# An antibody Fv against the IS66 accessory protein TnpB

The starting design is a 236-residue antibody Fv with no reliably predicted position on its target, the IS66 family insertion sequence element accessory protein TnpB from Acinetobacter.

Target sequence: MIRIDEIWLSTQPMDMRAGMDTAMAQVVRAFGYIKPHCAYLFCNKRGHRMKVLVHDGLGIWLCARRLEQGKFHWA

Starting design: VH: EVQLVESGGGLVQPGRSLRLSCTASGFNSGDYIMSWVRQAPGKGLEWVAEIFTGYGITHTEYAESVKGRFTISRDDSKSIVYLQMNSLRTEDTALYYCTRITFGKTPSTGAFSLYMDVWGKGTTVTVSS VL: DIQMTQSPSSVSASVGDRVTITCRASQSGNGVVNWYQQKPGKAPKLLIYATDNLQSGVPSRFSGSGSGTDFTLTISSLQPEDFASYFCQQFSPNSVTFGGGTKVEME

Modelled complex:
Amino acid sequence: MIRIDEIWLSTQPMDMRAGMDTAMAQVVRAFGYIKPHCAYLFCNKRGHRMKVLVHDGLGIWLCARRLEQGKFHWA
Amino acid sequence: EVQLVESGGGLVQPGRSLRLSCTASGFNSGDYIMSWVRQAPGKGLEWVAEIFTGYGITHTEYAESVKGRFTISRDDSKSIVYLQMNSLRTEDTALYYCTRITFGKTPSTGAFSLYMDVWGKGTTVTVSS
Amino acid sequence: DIQMTQSPSSVSASVGDRVTITCRASQSGNGVVNWYQQKPGKAPKLLIYATDNLQSGVPSRFSGSGSGTDFTLTISSLQPEDFASYFCQQFSPNSVTFGGGTKVEME
């Protein structure tokens, strides 16, 4: 089980082709750092794909979710 | 071994243009956020611009004081970063540093953060009538 | 954007003194601060990153602390080579902000 203490949502779009290192760089640029036990949420410009970057205290997860219909309602 | 060398500074009149270059050696500058920071005589540090390229997508940001007048760019080899300065004003007079912004894991918490770990010696721009 | 207010603007001190420099951000944010040292005629040099992590080669008399909006750089026992200007710095999404600087000079 991953403990998540904070969830952060980016208003800047992410290119969904981004790999781990590029996504980490974008998160750090957007939020100032990647903290243990925090999740960072990004959406693409078109609004049909999102990624979640999670620091679980030991490592980094990058999770992708794609809507097959409709769009994410992003802030 | 890691080094940044700025060039292209000089004396110019207000309204004119100047192009600064930053040559990186000892590392691939394309893997980092590259930045310009300036320091007016006797004053503090002011961030000017930054550039980062990830998966063929280039991101740039500018300080409000230079937005629309300055353009940061890099050549395809990713060894040189440029700052094109148009419509120069007397308040642009400064020593211009090129910097490397690194993100890295912090030993104290395991967090990842950004910091400017490499600085050039700077190149002087004087805008005067 | 986040504004960084650094104080004091200057300090007169003697070798062996404890020197404390503060940096206050206008918003709490989720960032940390970095500290840079600049000697006269030289480029700035990274001293402390992410609030409390010493850069390689930085003496242990330097330390950083803080959270939220308030951050501190401390020199526990000032040495002759520490007379310099010190700047705090923070990243925000669309900008980079430096504090106004603190000049530490010989009394």
């Amino acid at each position: 089980m991953i403990r998540i203490d904070e969830i952060w949502l980016s208003t800047q779009p992410m290119d969904m082709r981004a790999g781990m290192d590029t996504a980490m760089a974008q998160v750090v640029r957007a939020f100032g750092y990647i903290k243990p036990h925090c999740a960072y949420l990004f959406c693409n410009k078109r609004g049909h794909r999102m990624k979640v970057l999670v620091h679980d205290g030991l490592g980094i997860w990058l999770c992708a979710r794609r809507l097959e219909q409709g769009k994410f309602h992003w802030a | 071994e890691v080094q940044l060398v700025e060039s292209g500074g000089g004396l110019v009149q207000p309204g004119r243009s100047l192009r600064l270059s930053c040559t990186a050696s000892g590392f691939n500058s394309g893997d980092y956020i590259m930045s310009w920071v300036r320091q007016a005589p006797g004053k503090g540090l002011e961030w000017v611009a930054e550039i980062f390229t990830g998966y063929g997508i280039t991101h740039t940001e500018y300080a409000e004081s230079v937005k629309g007048r300055f353009t940061i760019s890099r050549d395809d080899s990713k060894s040189i970063v440029y700052l094109q300065m148009n419509s120069l004003r007397t308040e642009d007079t400064a020593l211009y540093y090129c910097t490397r912004i690194t993100f890295g894991k912090t030993p104290s918490t395991g967090a990842f953060s950004l910091y400017m770990d490499v600085w050039g010696k700077g190149t002087t721009v004087t805008v005067s009538s | 954007d986040i504004q960084m207010t650094q104080s004091p603007s200057s300090v007169s001190a003697s070798v062996g003194d404890r020197v404390t420099i503060t940096c206050r951000a206008s918003q709490s944010g989720n960032g940390v601060v970095n500290w840079y040292q600049q000697k006269p005629g030289k480029a700035p040099k990274l001293l402390i990153y992410a609030t409390d992590n010493l850069q390689s080669g930085v003496p242990s008399r330097f330390s950083g602390s803080g959270s939220g909006t308030d951050f501190t750089l401390t020199i526990s026992s000032l040495q002759p080579e520490d007379f310099a200007s010190y700047f705090c710095q923070q990243f925000s999404p669309n900008s980079v902000t430096f504090g106004g600087g603190t000049k530490v000079e010989m009394e």

All structures are modeled, and the effects on binding are estimates that no experiment has tested. Binder residues are marked VH or VL and numbered sequentially along each chain, not by an antibody scheme. Each round is compared with the baseline, the best design up to that point.

## CDR-L1, CDR-L3 and CDR-H3

Round 1 makes the swap VL N30P in CDR-L1, where the asparagine has no assignable contacts. The predicted effect is negligible, and the swap is dropped. The proline only grazes target F31 and Y33.

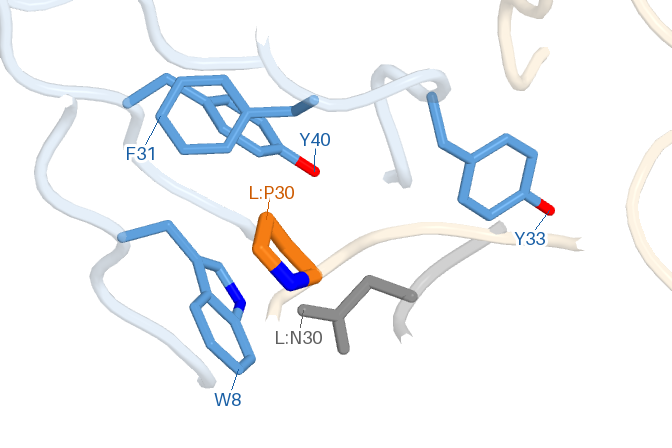
VL N30P near target W8, F31, Y33 and Y40, with the old side chain in gray, the new one in orange and target residues in blue. The close-ups each come from a single predicted structure, whose polar contacts are dashed; a bond that most other predictions lack is treated as absent in the text.

Round 2 pairs VH S113L in CDR-H3 with VL F91I in CDR-L3, again with no defined contacts beforehand. Once both are introduced, the modeled interaction stays about as strong, and neither is kept. The binder's placement remains uncertain, so contacts cannot explain the result.

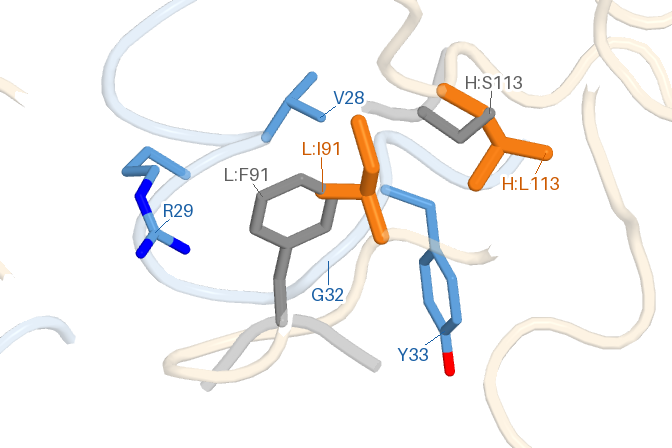
VH S113L and VL F91I with target V28, R29, G32 and Y33.

Round 3 tests VH G110Y, adding an aromatic ring at a CDR-H3 glycine with no established partner. Incorporating it is expected to leave affinity much the same, so the glycine stays. This variant also lacks a dependable placement.

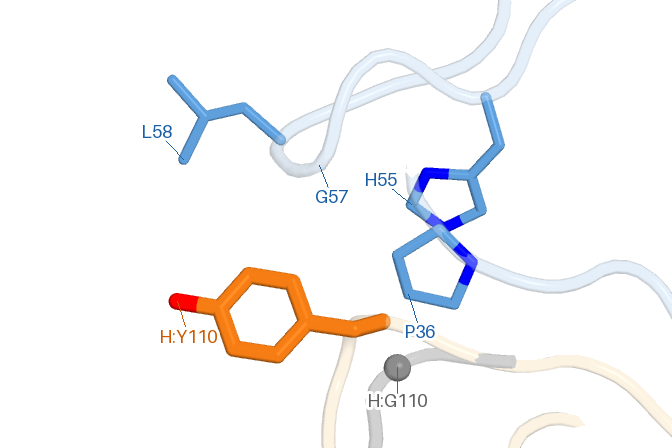
VH G110Y with target P36, H55, G57 and L58.

Round 4 tests VH F112I in the same loop, replacing a phenylalanine whose contacts are likewise undefined. By the model's reckoning, the variant is a far stronger binder, and it becomes the baseline. The Fv now has a well-defined position, with VH I112 resting against target M24, I34 and I60 and forming a backbone-to-backbone hydrogen bond with target I34. A compact, branched side chain probably fits this hydrophobic patch better than a ring, letting the two backbones meet.

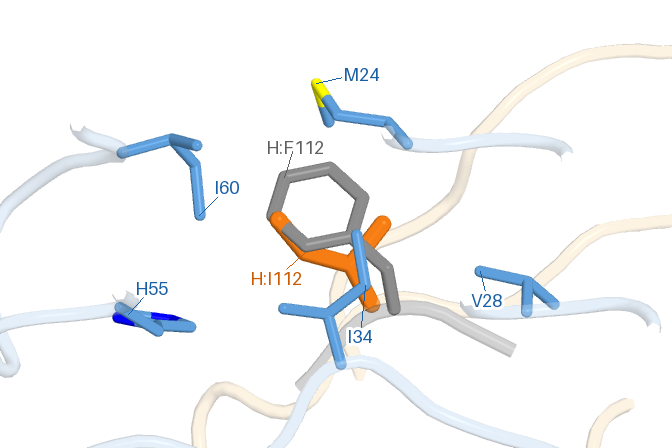
VH F112I with target M24, V28, I34, H55 and I60.

## Along the target helix

Round 5 combines VH F52L with VL N30P. In the baseline, VH F52 of CDR-H2 lies against target D21 and T22, while VL N30 hydrogen-bonds to the backbone of target V28 and R29 and touches F31 and G32. Following these swaps, the target is predicted to be bound about equally well, and neither is retained. The leucine keeps the ring's contacts, whereas the proline loses the hydrogen bonds and only skims target V28 through G32. Unless the swaps offset each other, neither the ring nor those bonds seem essential.

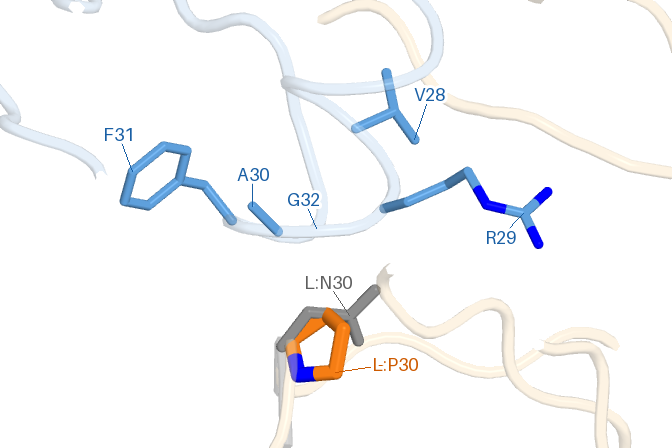
VL N30P with target V28, R29, A30, F31 and G32.

Round 6 makes VH F103E in CDR-H3, where the phenylalanine covers target D21, M24 and A25. The swap sharply lowers predicted affinity and is rejected. The glutamate only brushes target V28, and the surrounding interface shifts. VH I112 loses target M24, VH Y55 loses target G19, and VH F52 trades target T22 for A25, while VH I33 and E50 gain packing against target R29. The likely cause is that a charged group, which is costly to take out of water, cannot replace a broad nonpolar surface, especially near the acidic target D21.

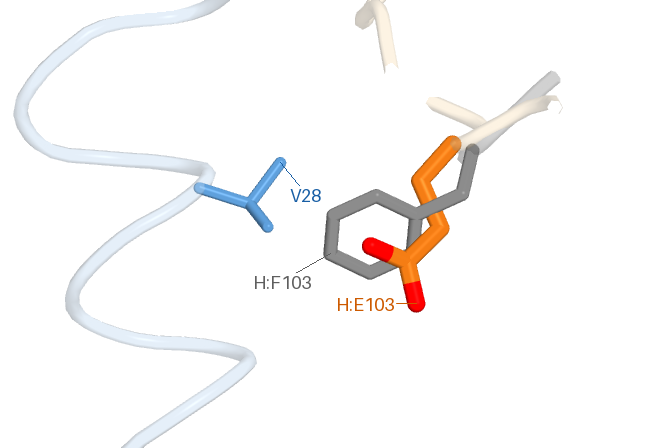
VH F103E with target V28, showing the old binder superimposed on the new pose.

Round 7 tests VL N30I, removing the amide that bonds to the backbone of target V28 and R29. The computed verdict is neutral, and the asparagine remains. The isoleucine leans on target A30, F31 and G32 without those bonds. Together with the proline results, this suggests a tolerant position at the end of the helix.

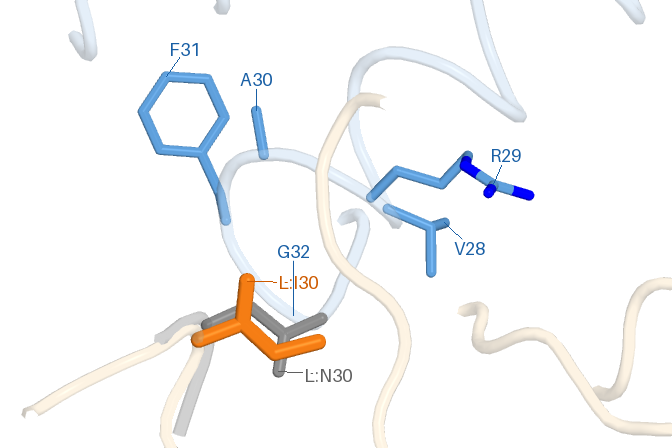
VL N30I with target V28 through G32.

Round 8 makes VH E50Q in CDR-H2, where the glutamate forms a salt bridge with target R29. Once the swap is introduced, the modeled interaction weakens, so the glutamate is kept. Glutamine still hydrogen-bonds to target R29. Because the two side chains are nearly the same size, the loss probably reflects the missing negative charge.

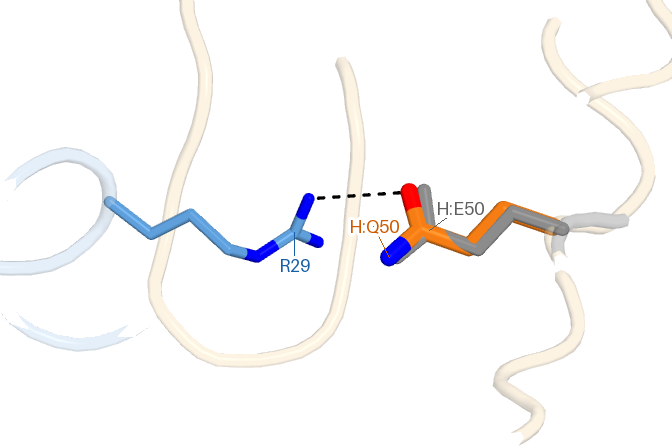
VH E50Q with target R29.

Round 9 tests VL P93A in CDR-L3, where the proline touches target Q12 and bonds through its backbone to target R29. Incorporating alanine is not expected to alter affinity appreciably, and the baseline stands. The backbone bond survives while the contact with target Q12 disappears, suggesting that the latter contributes little.

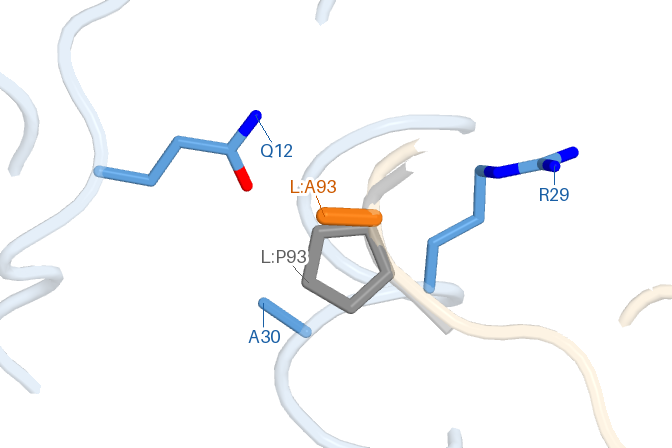
VL P93A with target Q12, R29 and A30.

Round 10 makes the neighboring swap VL S92R, at a serine whose backbone also bonds to target R29. The model rates this variant about as good a binder as the baseline, and it is set aside. Arginine preserves the bond, and a contact made by the main chain plausibly explains why even a large, positive side chain is tolerated.

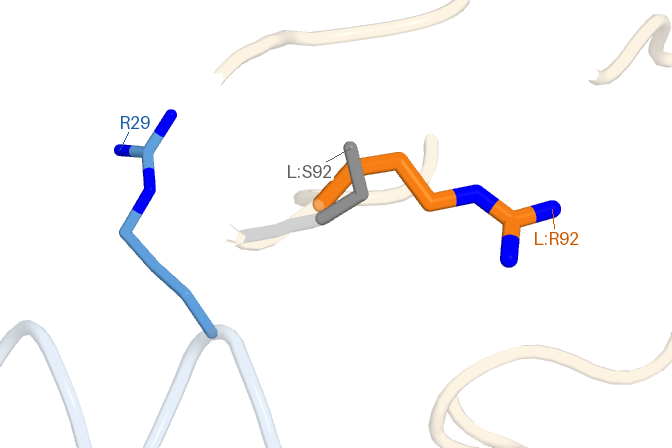
VL S92R with target R29.

## The VH loops and the surface around target Y33 and H55

Round 11 tests VH G110D, at a glycine whose backbone hydrogen-bonds to target H55 in the current baseline. Following the swap, the target is predicted to be bound about as well as before, and the glycine stays. Aspartate keeps that bond and adds no contact, which may be why it makes little difference.

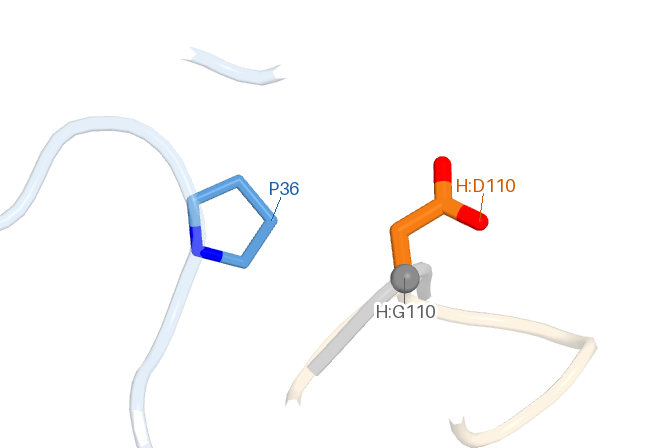
VH G110D with target P36.

Round 12 makes VH A111G, removing a methyl group that sits against target Y33. This greatly lowers computed affinity, and the alanine is retained. Glycine makes only glancing contact with target Y33, I34, P36 and H55. Elsewhere, VH F103 loses target D21, VH L114 loses target A25, and VL N30 loses its bond to target V28. New packing of VH I33 and E50 against target R29, and of VH F52 against target A25, does not compensate. Alanine probably both supplies a contact and restrains CDR-H3, which the more flexible glycine would loosen.

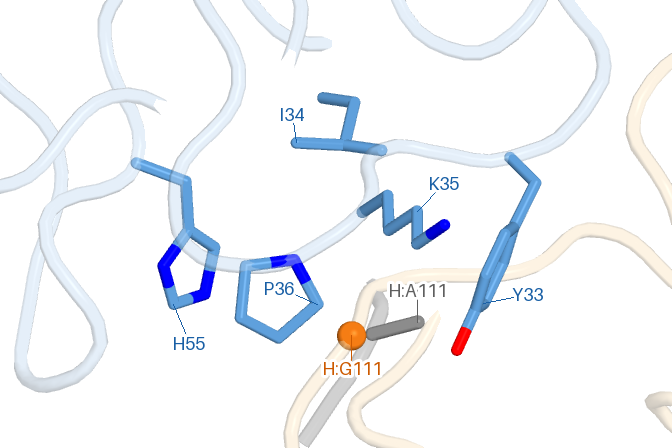
VH A111G with target Y33, I34, K35, P36 and H55.

Round 13 tests VH T53V at a CDR-H2 threonine with no persistent target contact. The swap is judged inconsequential for predicted binding and is not kept. The similarly shaped valine does not engage the target either.

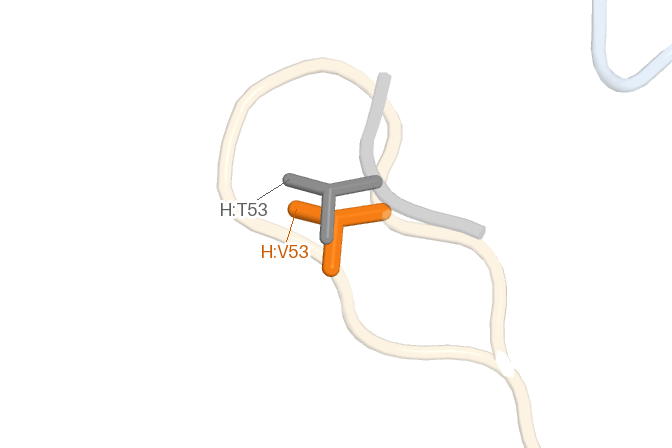
VH T53V, with no target residue near enough to be drawn.

Round 14 makes VH S113V, at a serine that lightly touches target V28 and G32. With valine in place, the modeled interaction strengthens, and the variant becomes the baseline. VH V113 packs against target Y33, and VH T106 gains contact with the same residue. Added nonpolar contact with the tyrosine is the likely benefit. Leucine brought no gain here in round 2, but it came with a second swap in a binder that had no settled position, so the two are not directly comparable.

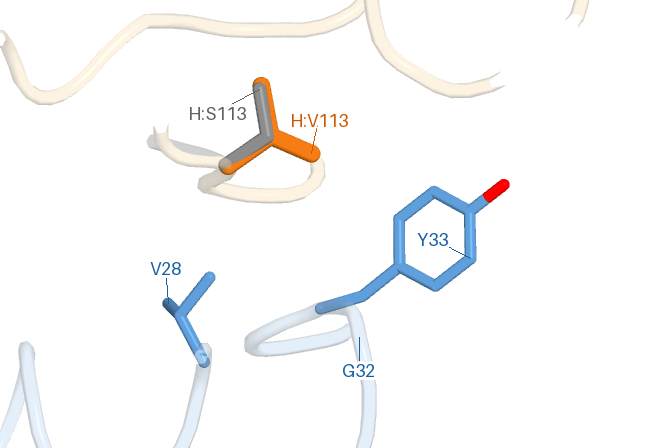
VH S113V with target V28, G32 and Y33.

## The helix ends and adjacent loops

Round 15 combines VH G54E in CDR-H2 with VH G110N in CDR-H3. The first glycine scarcely reaches target T22, and the second bonds through its backbone to target H55. Incorporating both swaps is predicted to boost affinity, and both are carried forward.

VH E54 hydrogen-bonds to the backbone of target G19, M20, D21 and T22 and to the T22 side chain, and it packs against G19 and D21. This resembles a helix cap, in which a carboxylate accepts bonds from exposed amides at the start of a helix, and it may outweigh repulsion from the nearby target D21. VH N110 keeps the bond to target H55 and adds one to the backbone of target G57, while VH T106 loses contact with target Y33. Neither swap is tested alone, so the gain belongs to the pair.

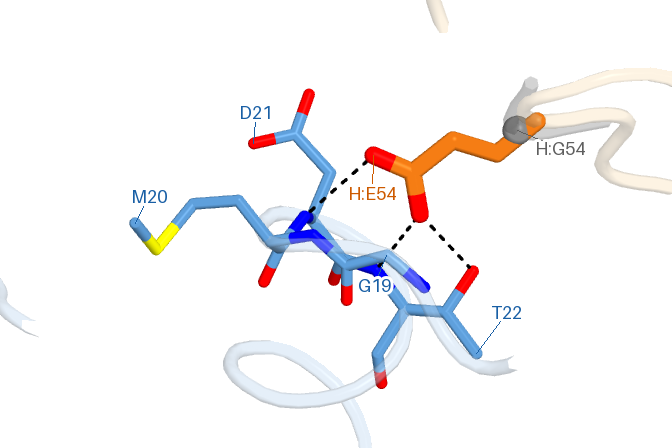
VH G54E with target G19, M20, D21 and T22.

Round 16 pairs VH H59L with VL V32T. The histidine rests on target T22, and the valine on target G32 and Y33. By the model's estimate, the variant binds about as well as the baseline, which is kept. Leucine only grazes target T22, while threonine, close to valine in shape, preserves its contacts. Both changes appear tolerated, at least together.

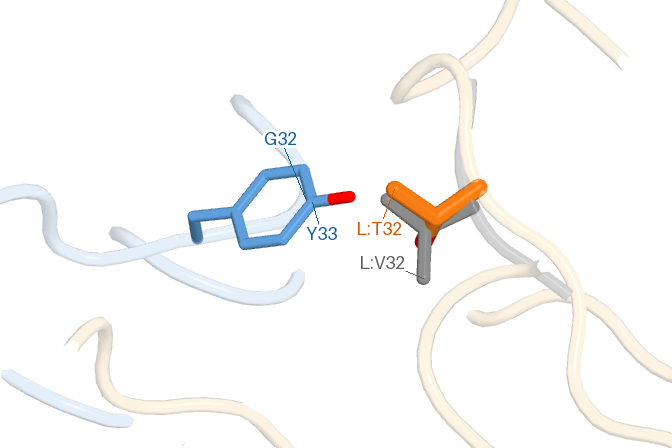
VL V32T with target G32 and Y33.

## The whole interface

The best design comes from round 15 and carries VH G54E, G110N, F112I and S113V, with VL unchanged. It is predicted to bind far better than the starting design, through a confidently modeled interface.

Final design: VH: EVQLVESGGGLVQPGRSLRLSCTASGFNSGDYIMSWVRQAPGKGLEWVAEIFTEYGITHTEYAESVKGRFTISRDDSKSIVYLQMNSLRTEDTALYYCTRITFGKTPSTNAIVLYMDVWGKGTTVTVSS VL: DIQMTQSPSSVSASVGDRVTITCRASQSGNGVVNWYQQKPGKAPKLLIYATDNLQSGVPSRFSGSGSGTDFTLTISSLQPEDFASYFCQQFSPNSVTFGGGTKVEME

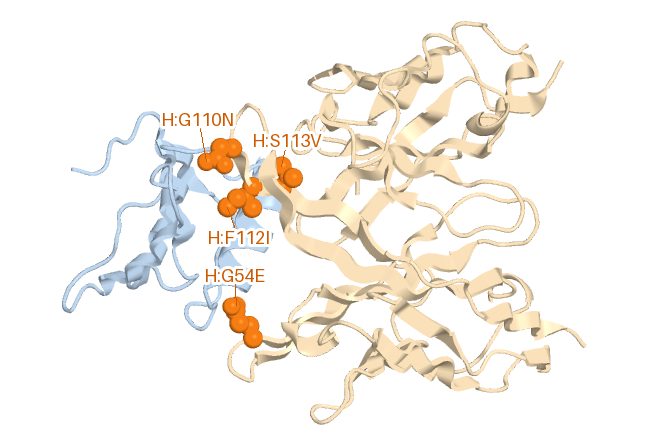
The final complex, with the target in pale blue, the binder in pale orange and the side chains that differ from the start as orange spheres.

The predictions favor a hydrophobic CDR-H3 core: isoleucine at VH 112 against target M24, I34 and I60, phenylalanine at VH 103 on the helix, and alanine at VH 111 and valine at VH 113 against target Y33. Around this core, they favor a negative charge at VH 50 for target R29 and, as a pair, glutamate at VH 54 and asparagine at VH 110 to bond with the target backbone. VL 30 tolerates varied side chains, and VL 92 and 93, which reach target R29 through their backbones, accept the swaps tried. The choices to avoid, by these predictions, are phenylalanine at VH 112, glutamate at VH 103, glycine at VH 111 and loss of the charge at VH 50.